User: How does this 70-residue minibinder sit on its target, an RmlD-like substrate binding domain-containing protein from Prymnesiophyceae?

Target sequence: MQGEREVLAADPTALVIRTNVVYGPEAVGKNFVYQLMRKLRAGEKMNCPSDQVNTPTYNRDLAEATKLLAERKAAGVFNVSGDELLGRYDFGLELAKAFNELIPDAPKLDTSLIASIATSNSGQAALRPLASGLKSEKLRAALPGWKPRTVREALTDWVTNPTGKALGD

Starting binder sequence: MKKKEVVVFQKPNGIVIKEPKDNEVFIPFDENFFKELGLPINRVIVEADEDGDDAIYDLIITPLKKSELQ

Predicted complex (target, then binder):
Amino acid sequence: MQGEREVLAADPTALVIRTNVVYGPEAVGKNFVYQLMRKLRAGEKMNCPSDQVNTPTYNRDLAEATKLLAERKAAGVFNVSGDELLGRYDFGLELAKAFNELIPDAPKLDTSLIASIATSNSGQAALRPLASGLKSEKLRAALPGWKPRTVREALTDWVTNPTGKALGD
Amino acid sequence: MKKKEVVVFQKPNGIVIKEPKDNEVFIPFDENFFKELGLPINRVIVEADEDGDDAIYDLIITPLKKSELQ
């Protein structure tokens, strides 16, 4: 919060886009989706916190909303994120289930390898306001009718319009 | 949570935000969008725990003045 106010105090015409948990197609393949796919395909258990929630953000939606706001010369802070409040465990389950349905010819990802853990060894994260996700009321007012994709819609878009490092292999 | 400014790399098909822990975020911006509007993403500030797993990204877009658009 303070960083955003300092930027706008210095330049009130600035557009500040606040987001979290960005996923989607990329060249190197390091975001959570790629990590999940690699772990599950290796038969490895993936430990996912379940008590630390946020609103995962599809990178193509992030780019689109940012472009639309910039074209309209919007200024100030806008929260741009997904609308689904999900912990990493639930996010991982959603991704794996969607992948199995969307690419039935690929080896099925074993969702039992996605393990729910508490964030007790990082308890500070469980107490953050971000656990409630980002609120997008200002964004909805600025971009009437624009909505982010759900996780399933995002993965559908990704699979049908592949860019970056392959997801399915 | 700690705030830090991170490195942004502009590419023809978007921007890459690199973090010290070998984490990387890609945002697929249209190259022509930035050229036509003069709205580069100049700075990124990250608020993250020690592991960076739930980082908040503030993408700071400041319009370039005409003299800066060269």

Expert: The binder's fourth strand pairs with a target strand: binder Tyr57, Leu59 and Ile61 form backbone hydrogen bonds with target Thr19, Ile17 and Leu15. Binder Ile27, Pro28, Phe29 and Phe33 cover the target helix around Ala63, while salt bridges join binder Asp22 to target Lys30 and binder Asp54 to target Arg88.

All structures here, and the binding outcomes drawn from them, are computed rather than measured. Each round is compared with the template, the best design so far.

User: Will the target be bound less tightly after L39M/L59A/I60L?

Expert: Yes, far less tightly, the prediction says. Binder Leu39, Leu59 and Ile60 originally rest against target Ala70, Ile17 and Val7, respectively, and the variant cannot be placed reliably. Alanine may leave too little packing beside the paired strands, but the substitutions are not separated.

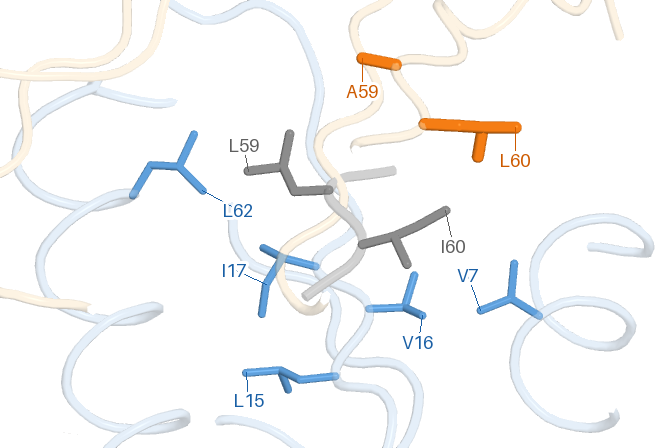
L59A/I60L overlaid on the template's pose near target Val7, Leu15 and Ile17, with old side chains gray, new ones orange and target residues blue. Only one of the repeated predictions is pictured each time, with dashes for its possible hydrogen bonds; some don't hold up in repeat predictions, and the text doesn't count them.

User: Is it true that F29S/L37I/D53L would leave binding unaffected?

Expert: No, predicted binding drops sharply, and no dependable pose emerges. In the template, binder Phe29 covers target Ala63 and Thr66, binder Leu37 meets target Glu71, and binder Asp53 grazes target Arg88. Trading an aromatic ring for small, polar serine is one plausible cost.

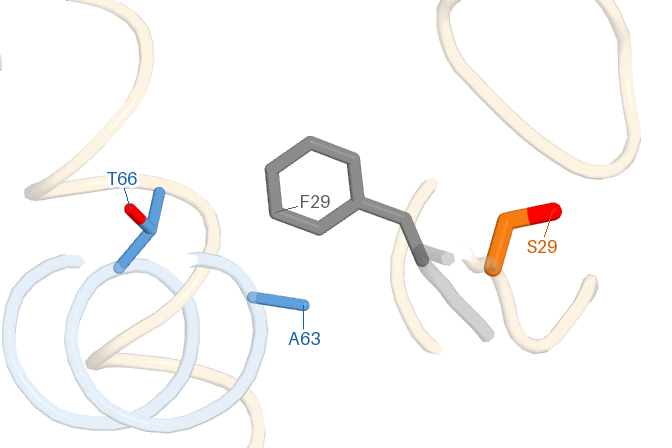
F29S overlaid on the template's pose beside target Ala63 and Thr66.

User: Does F26M bring about stronger binding than the template's?

Expert: Yes, stronger binding is predicted, and this becomes the template. Binder Phe26 lies against target Glu26 and hydrogen-bonds through its backbone to target Asn59, whereas methionine has no lasting contact. The binder shifts, giving up its Asp22 salt bridge and bringing its Ile27 onto target Glu26, Val28 and Lys30. The benefit may lie in that repositioning.

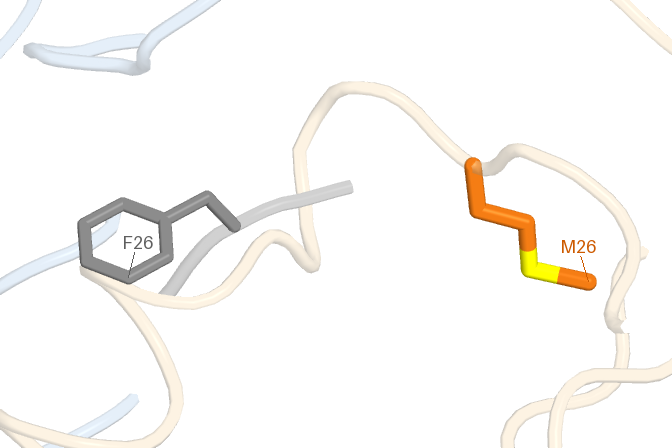
F26M, with the old binder overlaid on the new pose.

User: Were the binder to carry I27Y/N42Y, how would it fare?

Expert: Likely worse than the template, by prediction. At binder position 27, tyrosine keeps target Val28 and Lys30 but exchanges Glu26 for Asn31. Binder position 42, previously without a regular partner, reaches target Ala70. This round cannot tell which substitution is responsible.

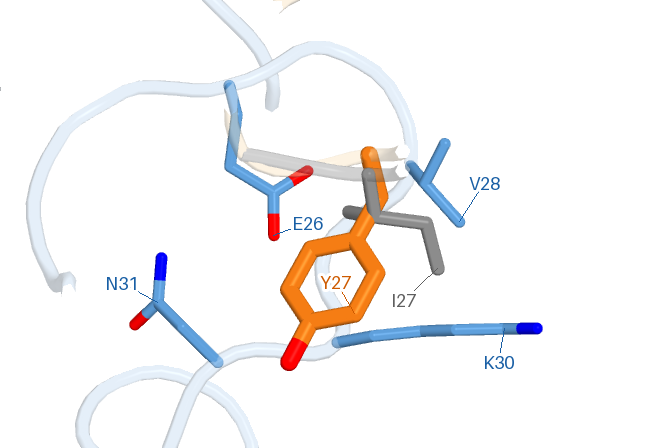
I27Y beside target Glu26, Val28, Lys30 and Asn31.

User: Describe how N42Y alone binds compared with the template.

Expert: It is predicted to bind more weakly. Neither side chain holds a target contact here, but the pose moves and binder Ile27 leaves target Glu26, Val28 and Lys30, suggesting an indirect effect.

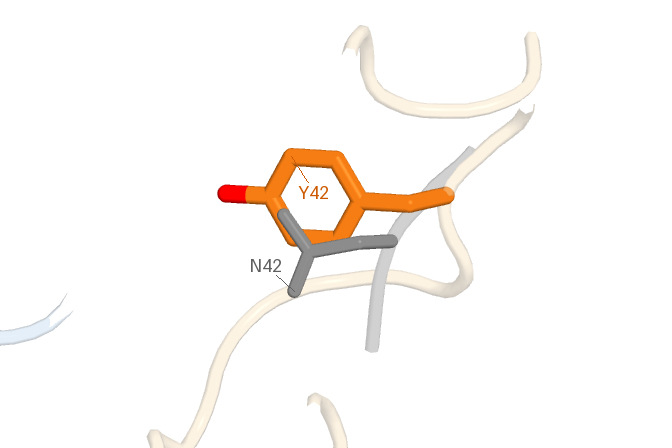
A close view of N42Y on the binder.

User: Will the target be bound less tightly after I27Y alone?

Expert: No, about equally tightly in the prediction, so the template keeps isoleucine. Binder Tyr27 retains target Glu26, Val28 and Lys30 and adds Asn31, but its longer reach brings no clear benefit.

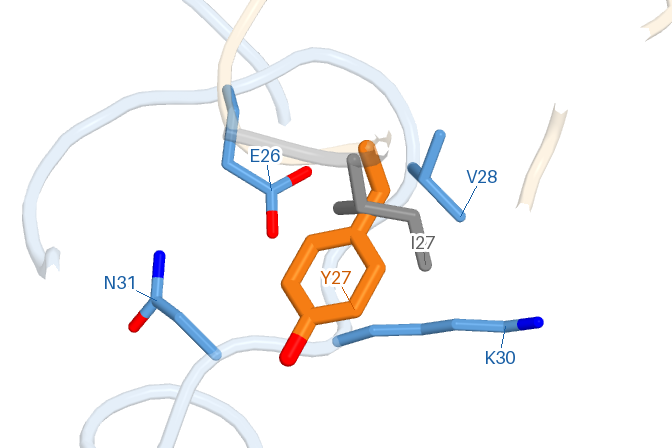
I27Y with target Glu26, Val28, Lys30 and Asn31.

User: Is it true that E36L/D53E would leave binding unaffected?

Expert: No, predicted binding rises, and both substitutions join F26M in the template. Binder Leu36 loses glutamate's salt bridge to target Arg60 but still lies against it and adds target Ala63. Binder Glu53 keeps aspartate's hydrogen bonds to target Gln35 and Arg88, adding a salt bridge to that arginine and a hydrogen bond to the backbone of target Phe32. An extra methylene plausibly puts the carboxylate within better reach.

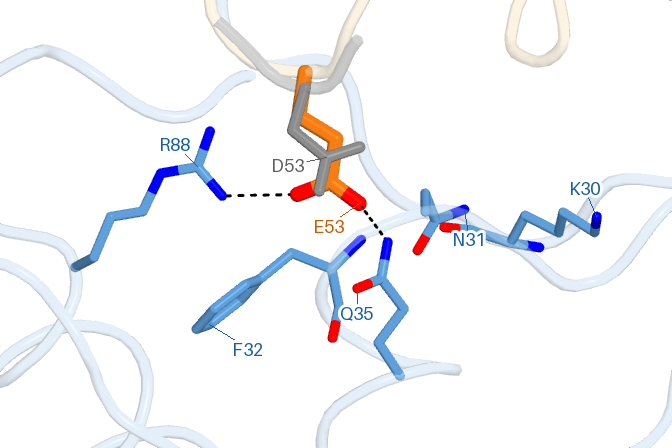
D53E among target Asn31, Phe32, Gln35 and Arg88.

User: Does I27L/E50K/L59Y bring about stronger binding?

Expert: No, modelled binding weakens. In a shifted pose, binder Leu27 only brushes target Glu26, and binder Lys50 forfeits glutamate's salt bridge to target Arg128. Binder position 59 switches its backbone pairing from target Ile17 to Thr19, suggesting that the strands slip out of their earlier register.

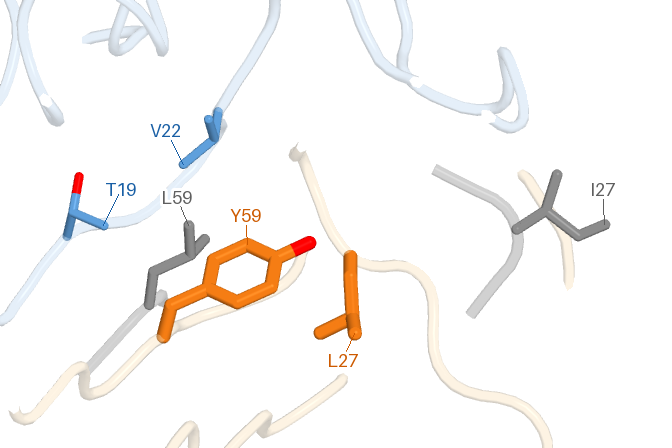
L59Y and I27L with target Thr19 and Val22, the old binder overlaid on the new pose.

User: Were the binder to carry N32D/L59K, how would it fare?

Expert: Likely far worse, with no trustworthy placement predicted. Binder Asn32 only skims target Gly164, while binder Leu59 pairs with target Ile17. Lysine has the same backbone groups, but its charge may be awkward at the strand junction.

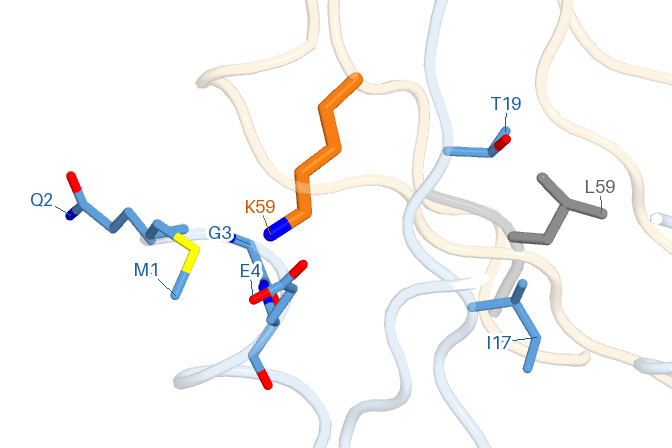
L59K overlaid on the template's pose near target Glu4, Ile17 and Thr19.

User: Describe how N32D alone binds compared with the template.

Expert: It binds more weakly in the prediction. Binder Asp32 lightly touches target Thr163 as well as Gly164, which hardly explains the loss. The steeper fall in the previous round suggests that L59K adds its own harm.

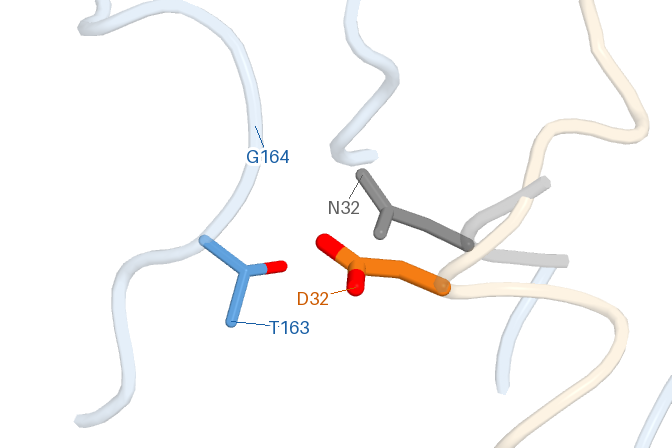
N32D near target Thr163 and Gly164.

User: Will the target be bound less tightly after D49E?

Expert: Yes, much less tightly, as computed. Neither acid at binder position 49 has a consistent target partner. Yet the pose shifts, separating binder Ile27 from target Val28 and binder Leu36 from target Ala63. The local contacts do not explain why.

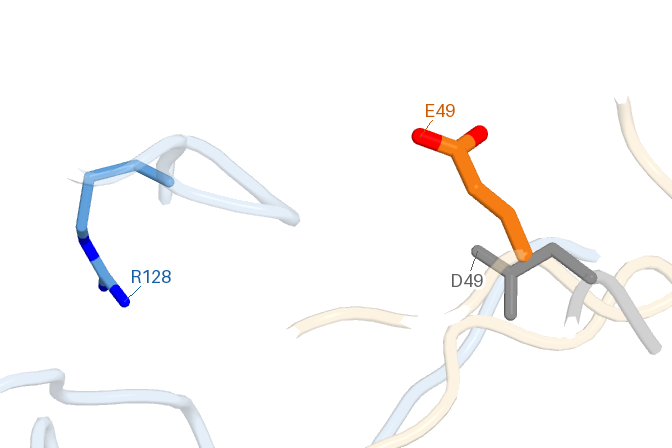
D49E with target Arg128.

User: Is it true that F33L/E53R would leave binding unaffected?

Expert: No, binding is expected to drop steeply. As the binder shifts, its residue 33 moves from target Leu62 and Ala63 to Lys67. Of glutamate's network, binder Arg53 keeps only the backbone hydrogen bond to target Arg88. Repulsion between the arginines is plausible, though losing the phenyl ring may matter too.

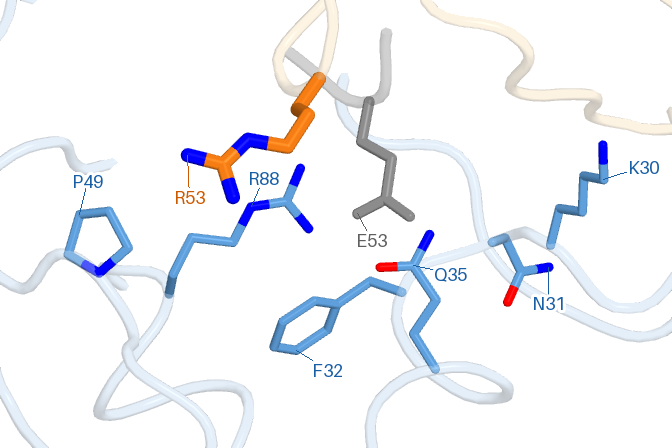
E53R with target Asn31, Phe32, Gln35 and Arg88.

User: Does D58I bring about stronger binding?

Expert: No, predicted binding weakens greatly. Binder Asp58 sits near the like-charged target Glu4 but forms a salt bridge with target Arg18. Isoleucine instead leans on target Met1 and Glu4. The lost bridge apparently outweighs any relief from repulsion.

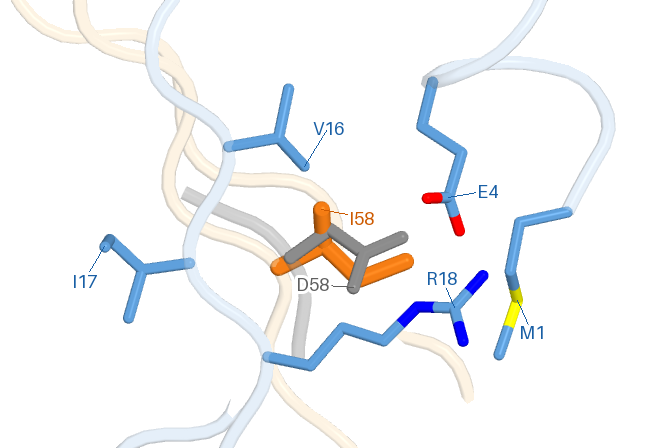
D58I beside target Met1, Glu4, Val16 and Arg18.

User: Were the binder to carry E47A/E50Q/I61N, how would it fare?

Expert: Likely far worse, and the prediction finds no convincing pose. In the template, binder Glu47 grazes target Gly3, binder Glu50 forms a salt bridge with target Arg128, and binder Ile61 pairs with and rests against target Leu15. Neutralizing the bridging acid and making the strand residue polar could both contribute.

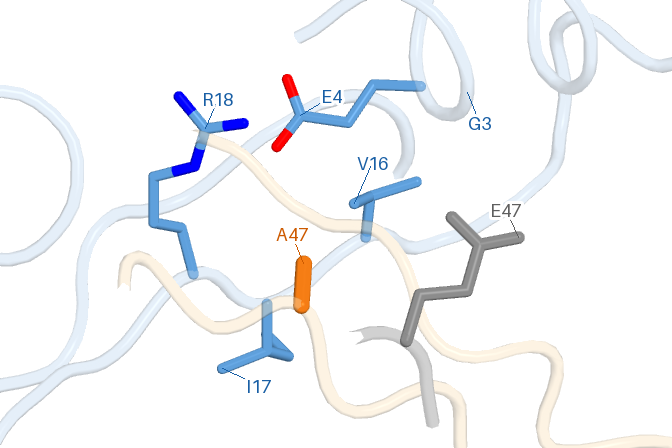
E47A overlaid on the template's pose near target Gly3, Glu4 and Arg18.

User: Describe how I27Y binds compared with the present template.

Expert: It is modelled to bind more weakly. Binder Tyr27 gains target Asn31 but loses Glu26, and binder Leu36 leaves target Ala63. The same substitution is neutral before E36L/D53E, so its effect seems to depend on the surrounding sequence.

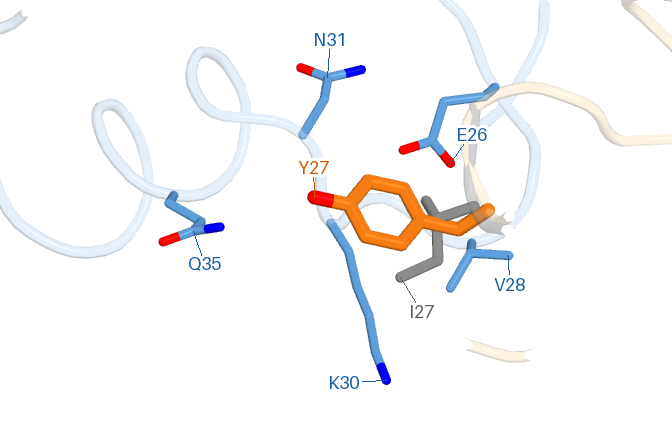
I27Y near target Glu26, Val28, Lys30, Asn31 and Gln35.

User: Will the target be bound less tightly after I27E/A55S?

Expert: Yes, far less tightly, by prediction. Binder Ser55 gains a backbone hydrogen bond with target Val21, but binder Glu27 loses target Val28 and puts negative charge beside target Glu26. Binder Glu53 also loses its bond to target Gln35. Charge repulsion is a reasonable suspect, though not isolated.

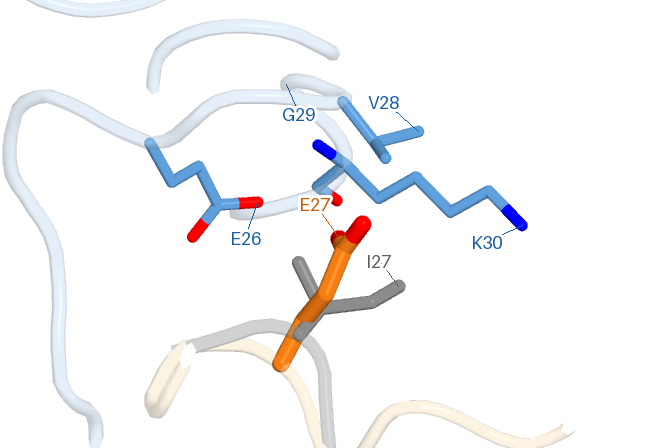
I27E beside target Glu26, Val28 and Lys30.

User: Is it true that E53D would leave binding unaffected?

Expert: No, computed binding drops. Binder Asp53 still touches target Phe32, Gln35 and Arg88, but lacks the salt bridge and the hydrogen bonds involving backbone. Since binder Leu36 stays, this reversal supports a contribution from the longer acid itself.

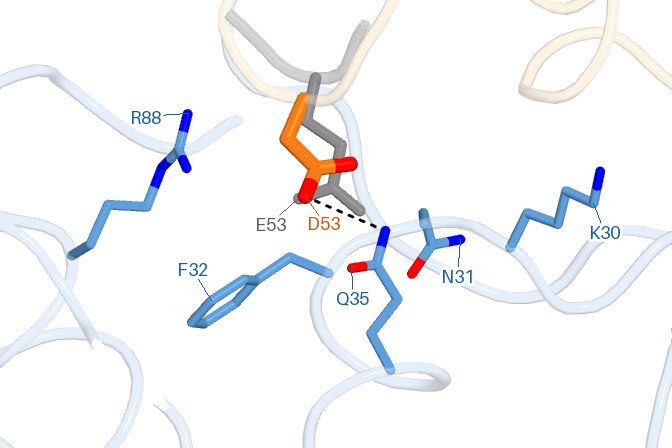
E53D among target Asn31, Phe32, Gln35 and Arg88.

User: Does I27Y/I41G/N42Y bring about stronger binding?

Expert: Yes, stronger binding is predicted, and all three enter the template. Binder Tyr27 adds target Asn31 while keeping Glu26, Val28 and Lys30. Binder position 41 has no stable target contact before or after, and binder Tyr42 merely grazes target Ala70 and Lys73. Nearby, binder Leu37 and Leu39 settle against target Lys67, the latter also reaching target Ala70. Neither tyrosine helps alone in earlier rounds, so glycine may let the chain accommodate them, but I41G is never tried separately.

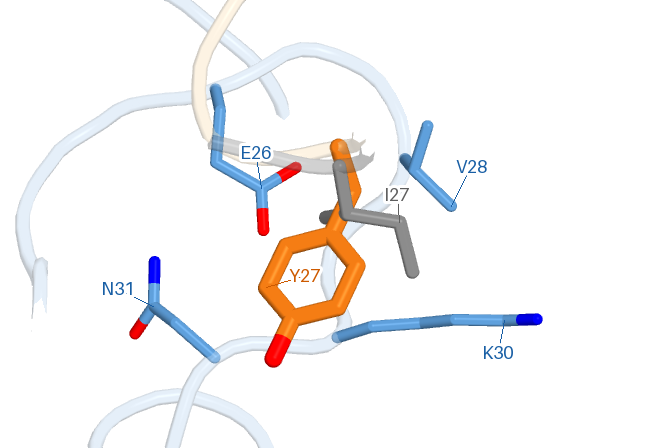
I27Y against target Glu26, Val28, Lys30 and Asn31.

User: Were the binder to carry D49M/E53D/L59H, how would it fare?

Expert: Likely far worse, according to the prediction. The pose shifts and binder Met49 reaches target Arg128, but binder Asp53 loses the salt bridge to target Arg88 and scarcely meets target Gln35. Binder His59 lies against target Val22 without leucine's backbone pairing to target Ile17. Disturbing both regions probably contributes.

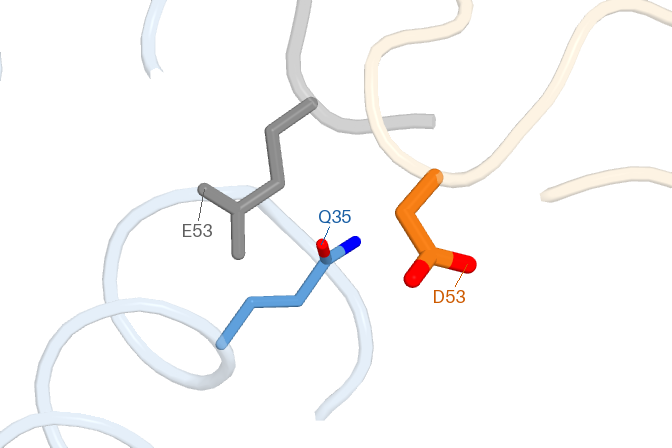
E53D near target Gln35, with the old binder overlaid on the new pose.

User: Which design comes out best overall?

Expert: The one carrying F26M/I27Y/E36L/I41G/N42Y/D53E. It has a confidently modelled interface and is predicted to bind far better than the starting design.

Final binder sequence: MKKKEVVVFQKPNGIVIKEPKDNEVMYPFDENFFKLLGLPGYRVIVEADEDGEDAIYDLIITPLKKSELQ

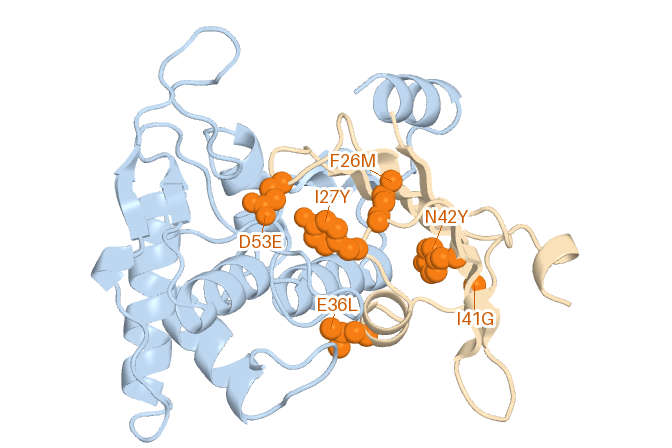
The whole final complex, with the target pale blue, the binder pale orange and side chains that differ from the start as orange spheres.

User: What does this target want from a binder?

Expert: The predictions favor a strand that pairs binder Tyr57, Leu59 and Ile61 with target Thr19, Ile17 and Leu15, backed by nonpolar packing from binder Ile60 onto target Val7 and Val16. Every variant replacing binder Leu59 fares worse, though always with other substitutions present.

They also favor acids facing the target's arginines: binder Asp58 at target Arg18, and binder Glu53 and Asp54 at target Arg88. Length matters, with glutamate preferred at binder position 53 but aspartate at 49, for reasons the contacts leave unclear in the latter case.

Hydrophobic binder Phe29, Phe33, Leu36, Leu37 and Leu39 cover the target helix from Arg60 to Ala70. The target loop from Glu26 to Asn31 takes a bulky, uncharged residue at binder position 27, either isoleucine or, alongside binder Gly41 and Tyr42, tyrosine. Methionine is preferred to phenylalanine at binder position 26, apparently for its effect on the pose.

The predictions argue against removing the acid at binder position 58 or introducing aspartate at 32. Less certainly, because the evidence comes from combined substitutions, they also disfavor an acid at binder position 27, a positive charge at 53 or 59, and polar replacements for the binder's hydrophobic contact residues.